User: What surface does this minibinder cover on its target, a helix-turn-helix domain-containing protein from Lachnospiraceae?

Target: MKSFRETYESLKKGQRDATIAAKANLHKSTLSRIKNEVIPPKRDYLWSLAMALELTMDETDELFSSCGLCMASQYHLTDLEKEREDIIKECISAGKYSVVELDIRLYEAGYQPLGNKGTK

Starting binder: DEEEEEEDNEKIQRILRRFDENDGEVSEEVAEEFMELIERQMNRFMKKYKSRSKGKGKAKKDFGKQLIKRLMNQYEQYLDIAKEARKKLKN

Predicted starting complex, target first:
């Protein structure tokens, strides 16, 4: 079973960590700590990385699974949190990988932008 | 205005790809163009969303402040990439 680091490195496809962190709107130290398994990634971190790495839905699910998370079935999420994540999934499915535009779309729909304190 | 925003976004993405393709090495002119594009977008978003965060309910106002903070932080990271590229050219 692949670790998160092995999965991330495989999906990174030669992109630089600094560019990925910038596109994901994550601090470089946060990305490093996630890669080295110092902190477990939160759902919003994984969504941000999926956007920055321009992943398909299957690749995104692989990334979540590498952390022991389930992209699709999160029974502890409220209905509002599920609706918010539906917007994120729509962007990935449509190949719209701008974190800036996703943050704006979430805000305009009345949801919290992506953040360091994502849903549990 | 929206057409200019979209054109600037497309240029930003194109330059980011060039940074990856060239291992962070681009001409000084490209780095300066990138920084100007970023500053223009930062100003555009500050103007657009700072005023819209007023007059709404407490939750929406808080989300607006979070949005502005995130947009500025992301574009500041892009500026750092451009600055690093300029340092490489001088070495």
């Amino acid at each position: 079973m692949k670790s998160f680091r092995e999965t991330y490195e495989s999906l990174k496809k030669g992109q630089r960590d600094a560019t990925i962190a910038a596109k994901a709107n994550l601090h470089k130290s946060t990305l490093s700590r996630i890669k080295n398994e110092v902190i477990p990634p939160k759902r919003d971190y994984l969504w941000s990385l999926a956007m920055a790495l321009e992943l398909t839905m299957d690749e995104t699910d692989e990334l979540f699974s590498s952390c022991g998370l389930c992209m699709a079935s999160q029974y502890h999420l409220t209905d509002l949190e599920k609706e918010r994540e539906d917007i994120i999934k729509e962007c990935i499915s449509a190949g719209k990988y701008s974190v800036v535009e996703l943050d704006i779309r979430l805000y305009e729909a009345g949801y919290q932008p992506l953040g360091n304190k994502g849903t549990k | 205005d929206e057409e200019e925003e979209e054109e600037d976004n497309e240029k930003i993405q194109r330059i980011l790809r060039r940074f990856d393709e060239n291992d962070g090495e681009v001409s000084e002119e490209v780095a300066e163009e990138f920084m100007e594009l970023i500053e223009r977008q930062m100003n555009r978003f500050m103007k657009k969303y700072k005023s819209r965060s007023k007059g709404k309910g407490k939750a929406k106002k808080d989300f607006g402040k979070q949005l502005i903070k995130r947009l500025m932080n992301q574009y500041e990271q892009y500026l750092d990439i451009a600055k690093e590229a300029r340092k490489k050219l001088k070495n």

Reply: It covers the target's Arg16 to Asn25 stretch, the helix bearing Val100, Ile104 and Tyr107, and the loop after it, mostly using its own third helix. All structures and outcomes here are computed, with no measured affinities behind them.

User: Does N9Y+K60Q gain or lose affinity against the starting binder?

Reply: It gains predicted affinity and becomes the parent sequence, the running best. In the first helix, Asn9 only grazes the target's Glu101, whereas Tyr9 packs against its Ser98. In the third, Gln60 keeps Lys60's packing and backbone hydrogen bond with the target's Tyr107. The aromatic ring may add useful surface, but neither substitution is tested alone.

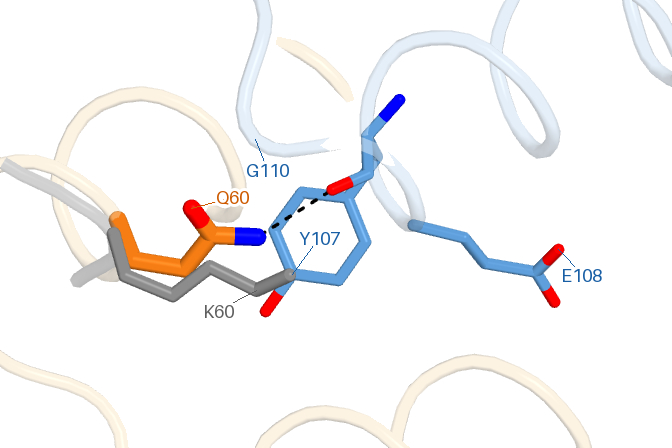
K60Q near the target's Tyr107, with the old side chain gray, the new one orange and target residues blue. These views use one predicted model apiece and draw its polar contacts as dashes; the text goes by what most predictions agree on, which may be fewer bonds.

User: Is L16Q+D20H affinity-enhancing, affinity-reducing or neutral?

Reply: Strongly affinity-reducing, by prediction. In the first helix, Leu16 rests on the target's Lys23, which polar Gln16 hardly reaches. Asp20 hydrogen-bonds to the target's Thr19 and Arg16 backbone, while His20 engages only its Gln15. Either loss could matter.

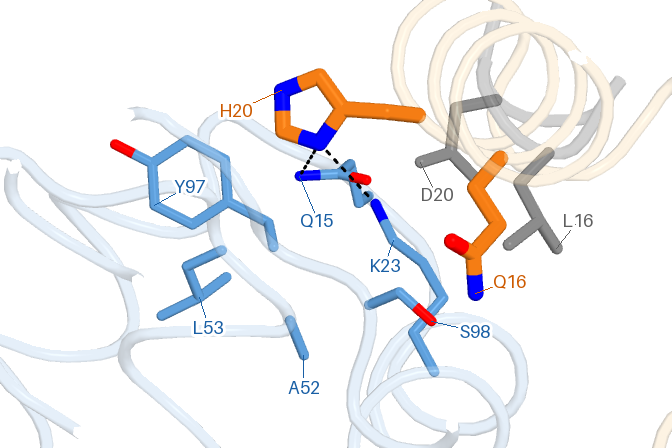
L16Q+D20H near the target's Gln15 and Lys23, with the old binder overlaid on the new pose.

User: Were the binder to carry L67N, how would it fare?

Reply: It is predicted to do better and becomes the parent sequence. Leu67, in the third helix, touches the target's Asp103, Tyr107 and Pro113; Asn67 keeps only Pro113. That hardly explains a gain, but the second helix may settle closer, since Phe45 now meets the target's Glu101, and Tyr49 its Ile104.

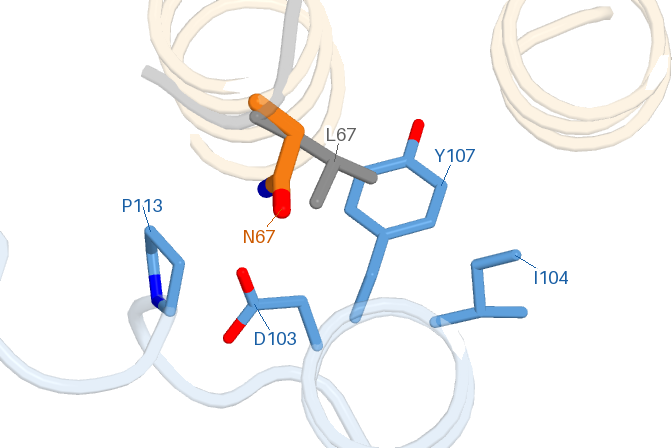
L67N among the target's Asp103, Tyr107 and Pro113.

User: Does Y9L+Q13N+R70F gain or lose affinity?

Reply: It loses a great deal of predicted affinity. Leu9 gives up the target's Ser98, and Asn13 stays marginal, like Gln13. In the third helix, Phe70 lies along the target's loop but cannot reproduce Arg70's salt bridge to its Asp103 or hydrogen bond to its Leu114 backbone. Those polar losses are plausible causes, though not isolated.

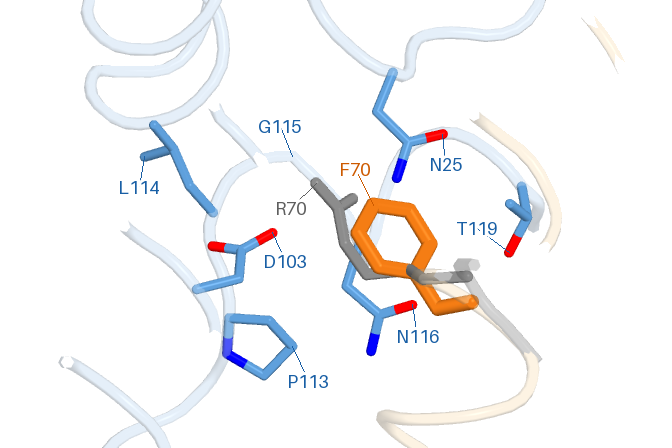
R70F near the target's Asn25, Asp103 and Leu114.

User: How would you classify N73Q?

Reply: Neutral in the predictions, so the parent sequence stands. Both amides at this third-helix position merely brush the target's Asn25, and the longer one also skims its His27.

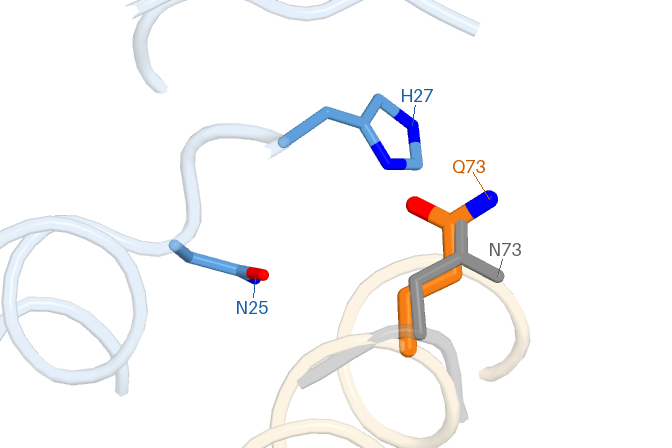
N73Q beside the target's Asn25 and His27.

User: How would Q13M+I81V+E84A fare?

Reply: Its predicted binding is on par with the parent sequence. Met13, like Gln13, scarcely meets the target's Lys23. Late in the third helix, Val81 packs on the target's Ala18, which Ile81 only grazes, and neither Glu84 nor Ala84 makes steady contact. These positions appear peripheral.

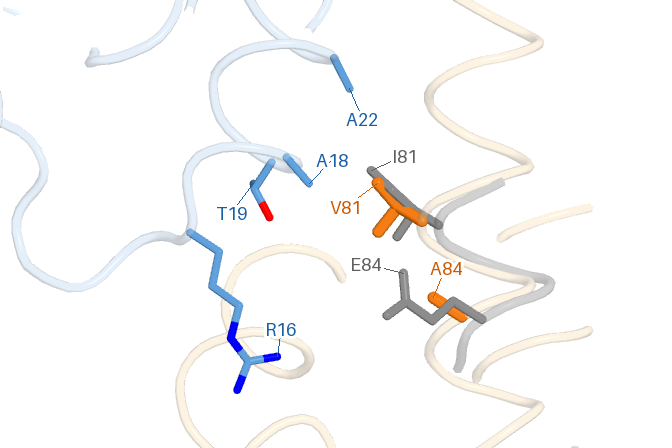
I81V+E84A near the target's Arg16, Ala18 and Ala22.

User: Does F63K+Q66K+K88R gain or lose affinity?

Reply: It gains predicted affinity and becomes the parent sequence. All three sit in the third helix. Lys63 keeps Phe63's packing on the target's Tyr107 and Gln112, trading contact with its Tyr111 for a hydrogen bond to its Gly110 backbone. Lys66 hydrogen-bonds to the target's Gln112, whereas Gln66 rests on its Pro113. Arg88, like Lys88, faces the target's like-charged Arg16. Flexible donors may suit this loop, but the credit cannot be divided.

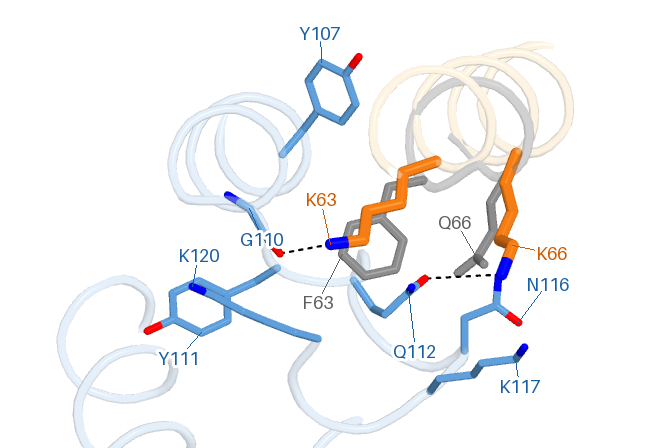
F63K+Q66K by the target's Tyr107, Gly110 and Gln112.

User: Where does K48R fall?

Reply: It is predicted to be neutral. Lysine and arginine at this second-helix position both lean on the target's Ile104, presumably through their similar hydrocarbon stems.

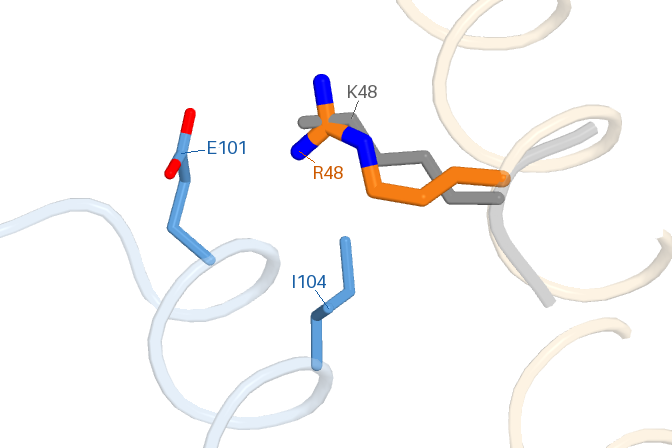
K48R near the target's Glu101 and Ile104.

User: What if the binder carries R17I+Y49W+K63Y?

Reply: Predicted binding is far worse. Ile17 loses Arg17's faint contact with the target's Lys13 and Gln15. Trp49 keeps the target's Tyr107 but loses its Ile104, both of which Tyr49 touches. Tyr63 trades the hydrogen bond to the target's Gly110 for backbone bonds to its Tyr111 and Gln112. The larger rings may unseat the second helix, as Phe45 also leaves the target's Glu101.

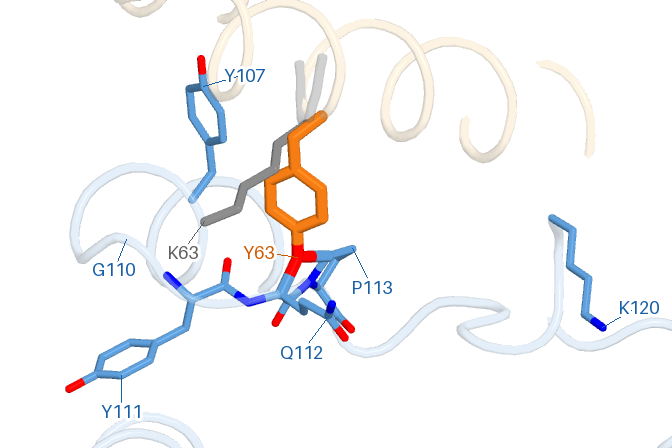
K63Y along the target's Tyr107, Tyr111 and Gln112.

User: Does R70H+Q77A gain or lose affinity?

Reply: Predicted affinity drops sharply, and no reliable pose emerges, so the new contacts are unknown. In the parent sequence, Arg70 pairs with the target's Asp103, while Gln77 packs on its Ala22 and hydrogen-bonds to its Leu26 backbone. Histidine is shorter and mostly uncharged, and alanine has no side-chain donor, so both links probably suffer.

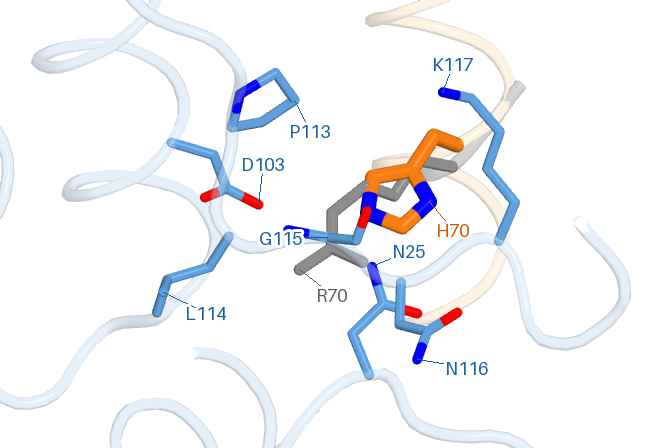
R70H near the target's Asn25, Asp103 and Leu114.

User: How would you classify N67L+Q77L?

Reply: Affinity-reducing, as modelled. Leu67 returns to the target's Asp103 and Tyr107, and the second helix loses the contacts it gained with Asn67, consistent with the earlier single substitution. Leu77 packs on the target's Ala22 and Asn25 but cannot hydrogen-bond to its Leu26, which may add to the cost.

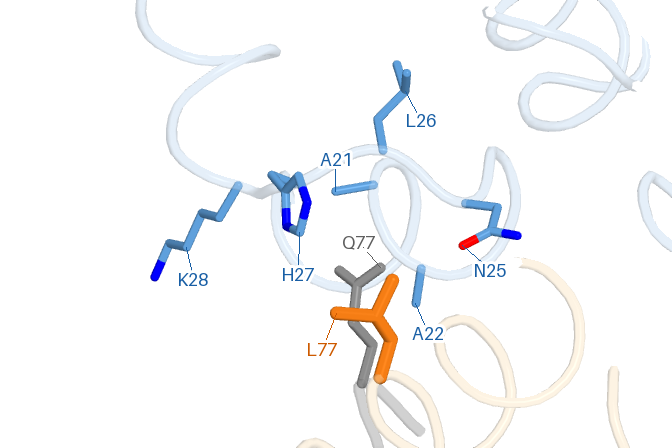
Q77L near the target's Ala22, Asn25 and Leu26.

User: How would the binder fare with Q74I+Y78F?

Reply: Far worse in the predictions, with no trustworthy pose. In the parent sequence's third helix, Gln74 hydrogen-bonds to the target's Ala22 backbone and packs on its Asn25, while Tyr78 rests on that same alanine. Branched, nonpolar isoleucine cannot supply the bond, though losing the tyrosine hydroxyl could also matter.

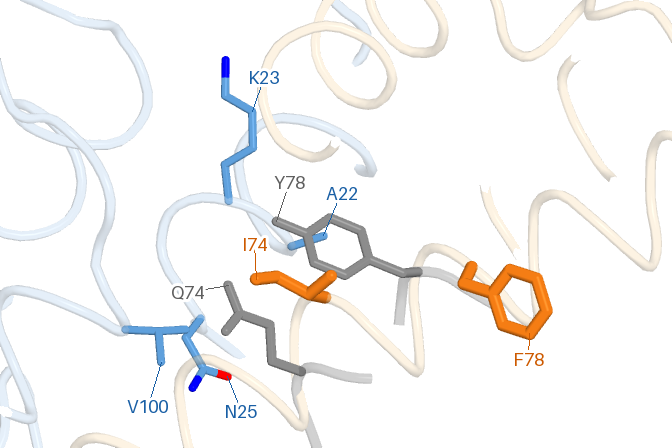
Q74I+Y78F overlaid on the earlier pose, near the target's Ala22 and Asn25.

User: Does R88E gain or lose affinity?

Reply: Neither; predicted affinity is conserved. Glu88 turns a like-charge encounter with the target's Arg16 into a salt bridge, but such a pair near the helix end is probably too exposed to contribute much.

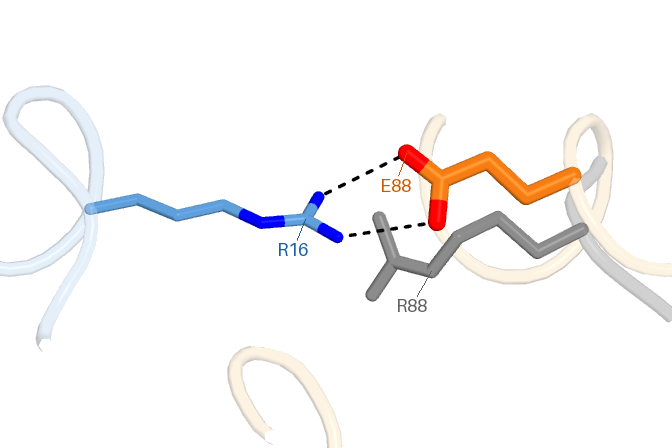
R88E opposite the target's Arg16.

User: How does N73Q classify on the current parent sequence?

Reply: Neutral again, by prediction. Gln73, like Asn73, only skims the target's Asn25.

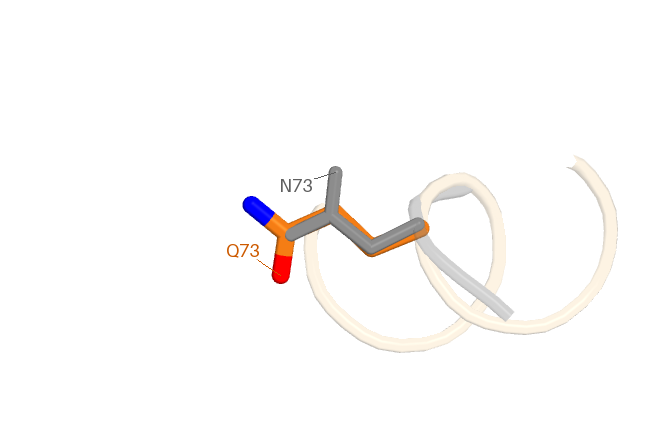
N73Q, with no target residue close enough to draw.

User: How would E6K+M42F fare?

Reply: Its predicted binding matches the parent sequence. These first- and second-helix positions make no steady target contact before or after, which may be why a charge reversal and a new ring are tolerated.

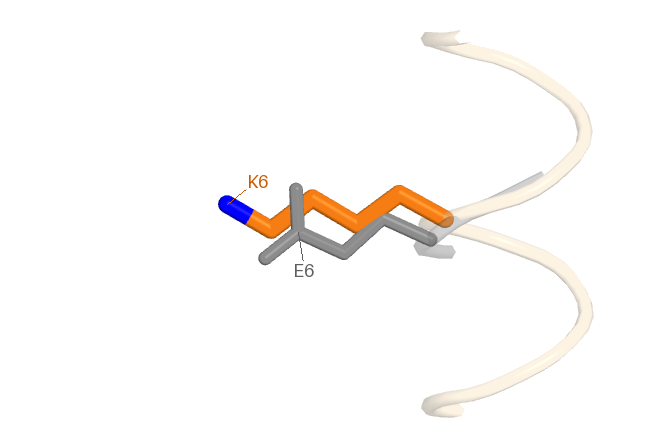
E6K, with no target residue near enough to show.

User: Does Q13P gain or lose affinity?

Reply: It loses predicted affinity. Glutamine and proline both just graze the target's Lys23 and Glu54, so contacts don't explain it. Proline lacks a backbone amide hydrogen and may distort the first helix.

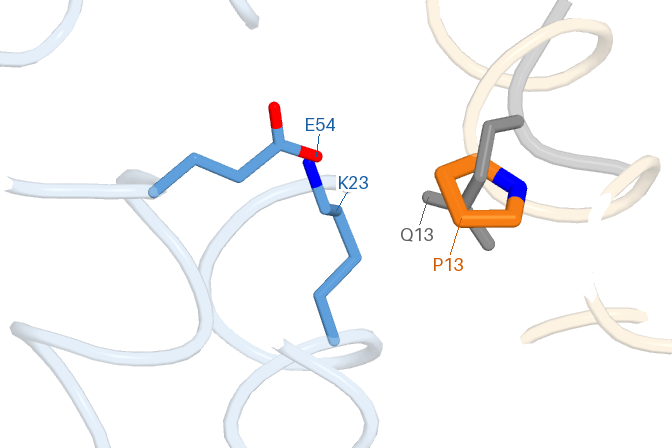
Q13P near the target's Lys23 and Glu54.

User: Where does F19R+N73Q fall?

Reply: It is predicted to be strongly affinity-reducing. Phe19 lightly touches the target's Arg16; Arg19 puts a positive charge beside it, and the binder's Asp20 loses its salt bridge to that arginine. Gln73 now hydrogen-bonds to the target's His27. Since N73Q alone is neutral, F19R is the likely cause, perhaps through repulsion.

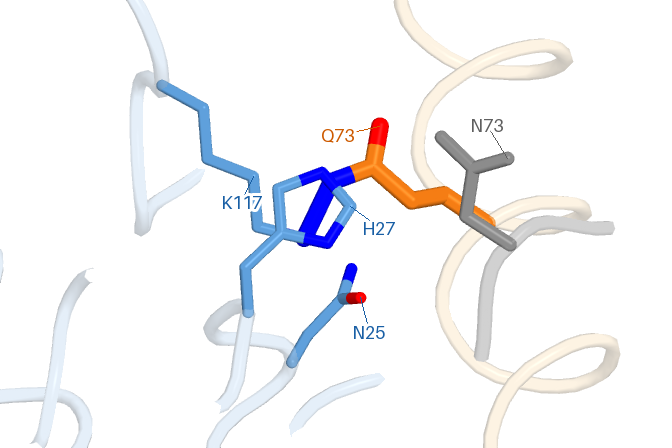
N73Q near the target's Asn25 and His27.

User: Were the binder to carry K63L, how would it fare?

Reply: On par with the parent sequence, as modelled. Leu63 keeps the packing on the target's Tyr107 and Gln112 without bonding to its Gly110, suggesting that this hydrogen bond is dispensable.

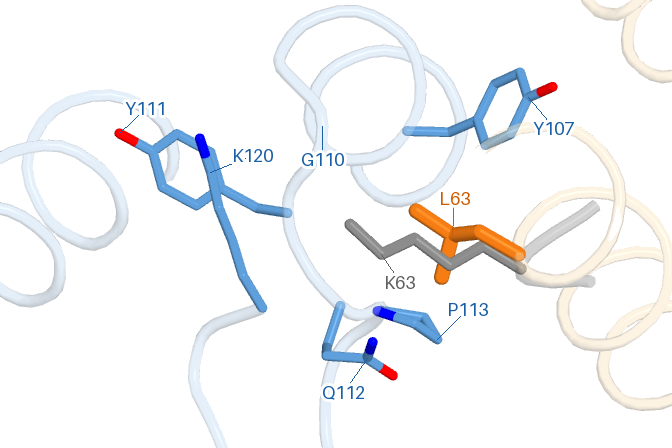
K63L near the target's Tyr107, Gly110 and Gln112.

User: Which design is best overall, and what does this target want?

Reply: The best carries N9Y+K60Q+F63K+Q66K+L67N+K88R. It has a confidently modelled interface and is predicted to bind far better than the start.

Final binder: DEEEEEEDYEKIQRILRRFDENDGEVSEEVAEEFMELIERQMNRFMKKYKSRSKGKGKAQKDKGKKNIKRLMNQYEQYLDIAKEARKRLKN

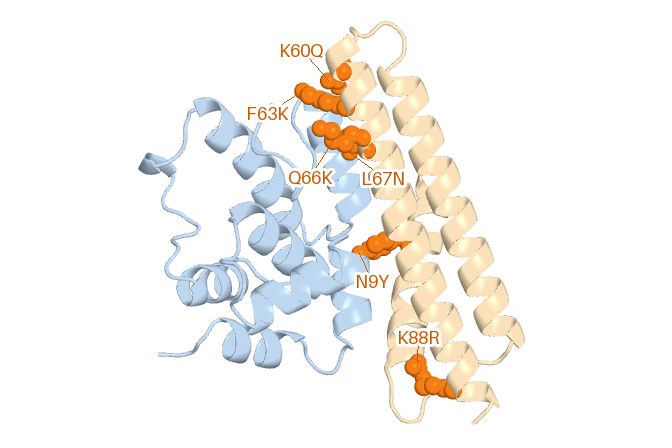
The final complex, with the target pale blue, the binder pale orange and changed side chains as orange spheres.

The predictions favor a third helix with polar anchors: Arg70 for the target's Asp103 and Leu114, Gln74 for its Ala22 backbone and Gln77 for its Leu26 backbone. In the first helix they favor Asp20 at the target's Arg16 and Thr19, Leu16 on its Lys23 and Tyr9 on its Ser98, while Phe45 and Tyr49 in the second cover the target's Val100, Ile104 and Tyr107 patch. Evidence for these residues comes from contacts or combined substitutions, so their individual weights are uncertain.

Along the target's Tyr107 and following loop, the predictions favor binder Gln60, Lys66, asparagine over leucine at 67, and either lysine or leucine at 63. Binder positions 73 and 88 tolerate the replacements tried. The predictions argue against proline at 13, positive charge at 19, larger rings at 49 and 63 in combination, and exchanging the polar anchors for side chains that cannot make their bonds.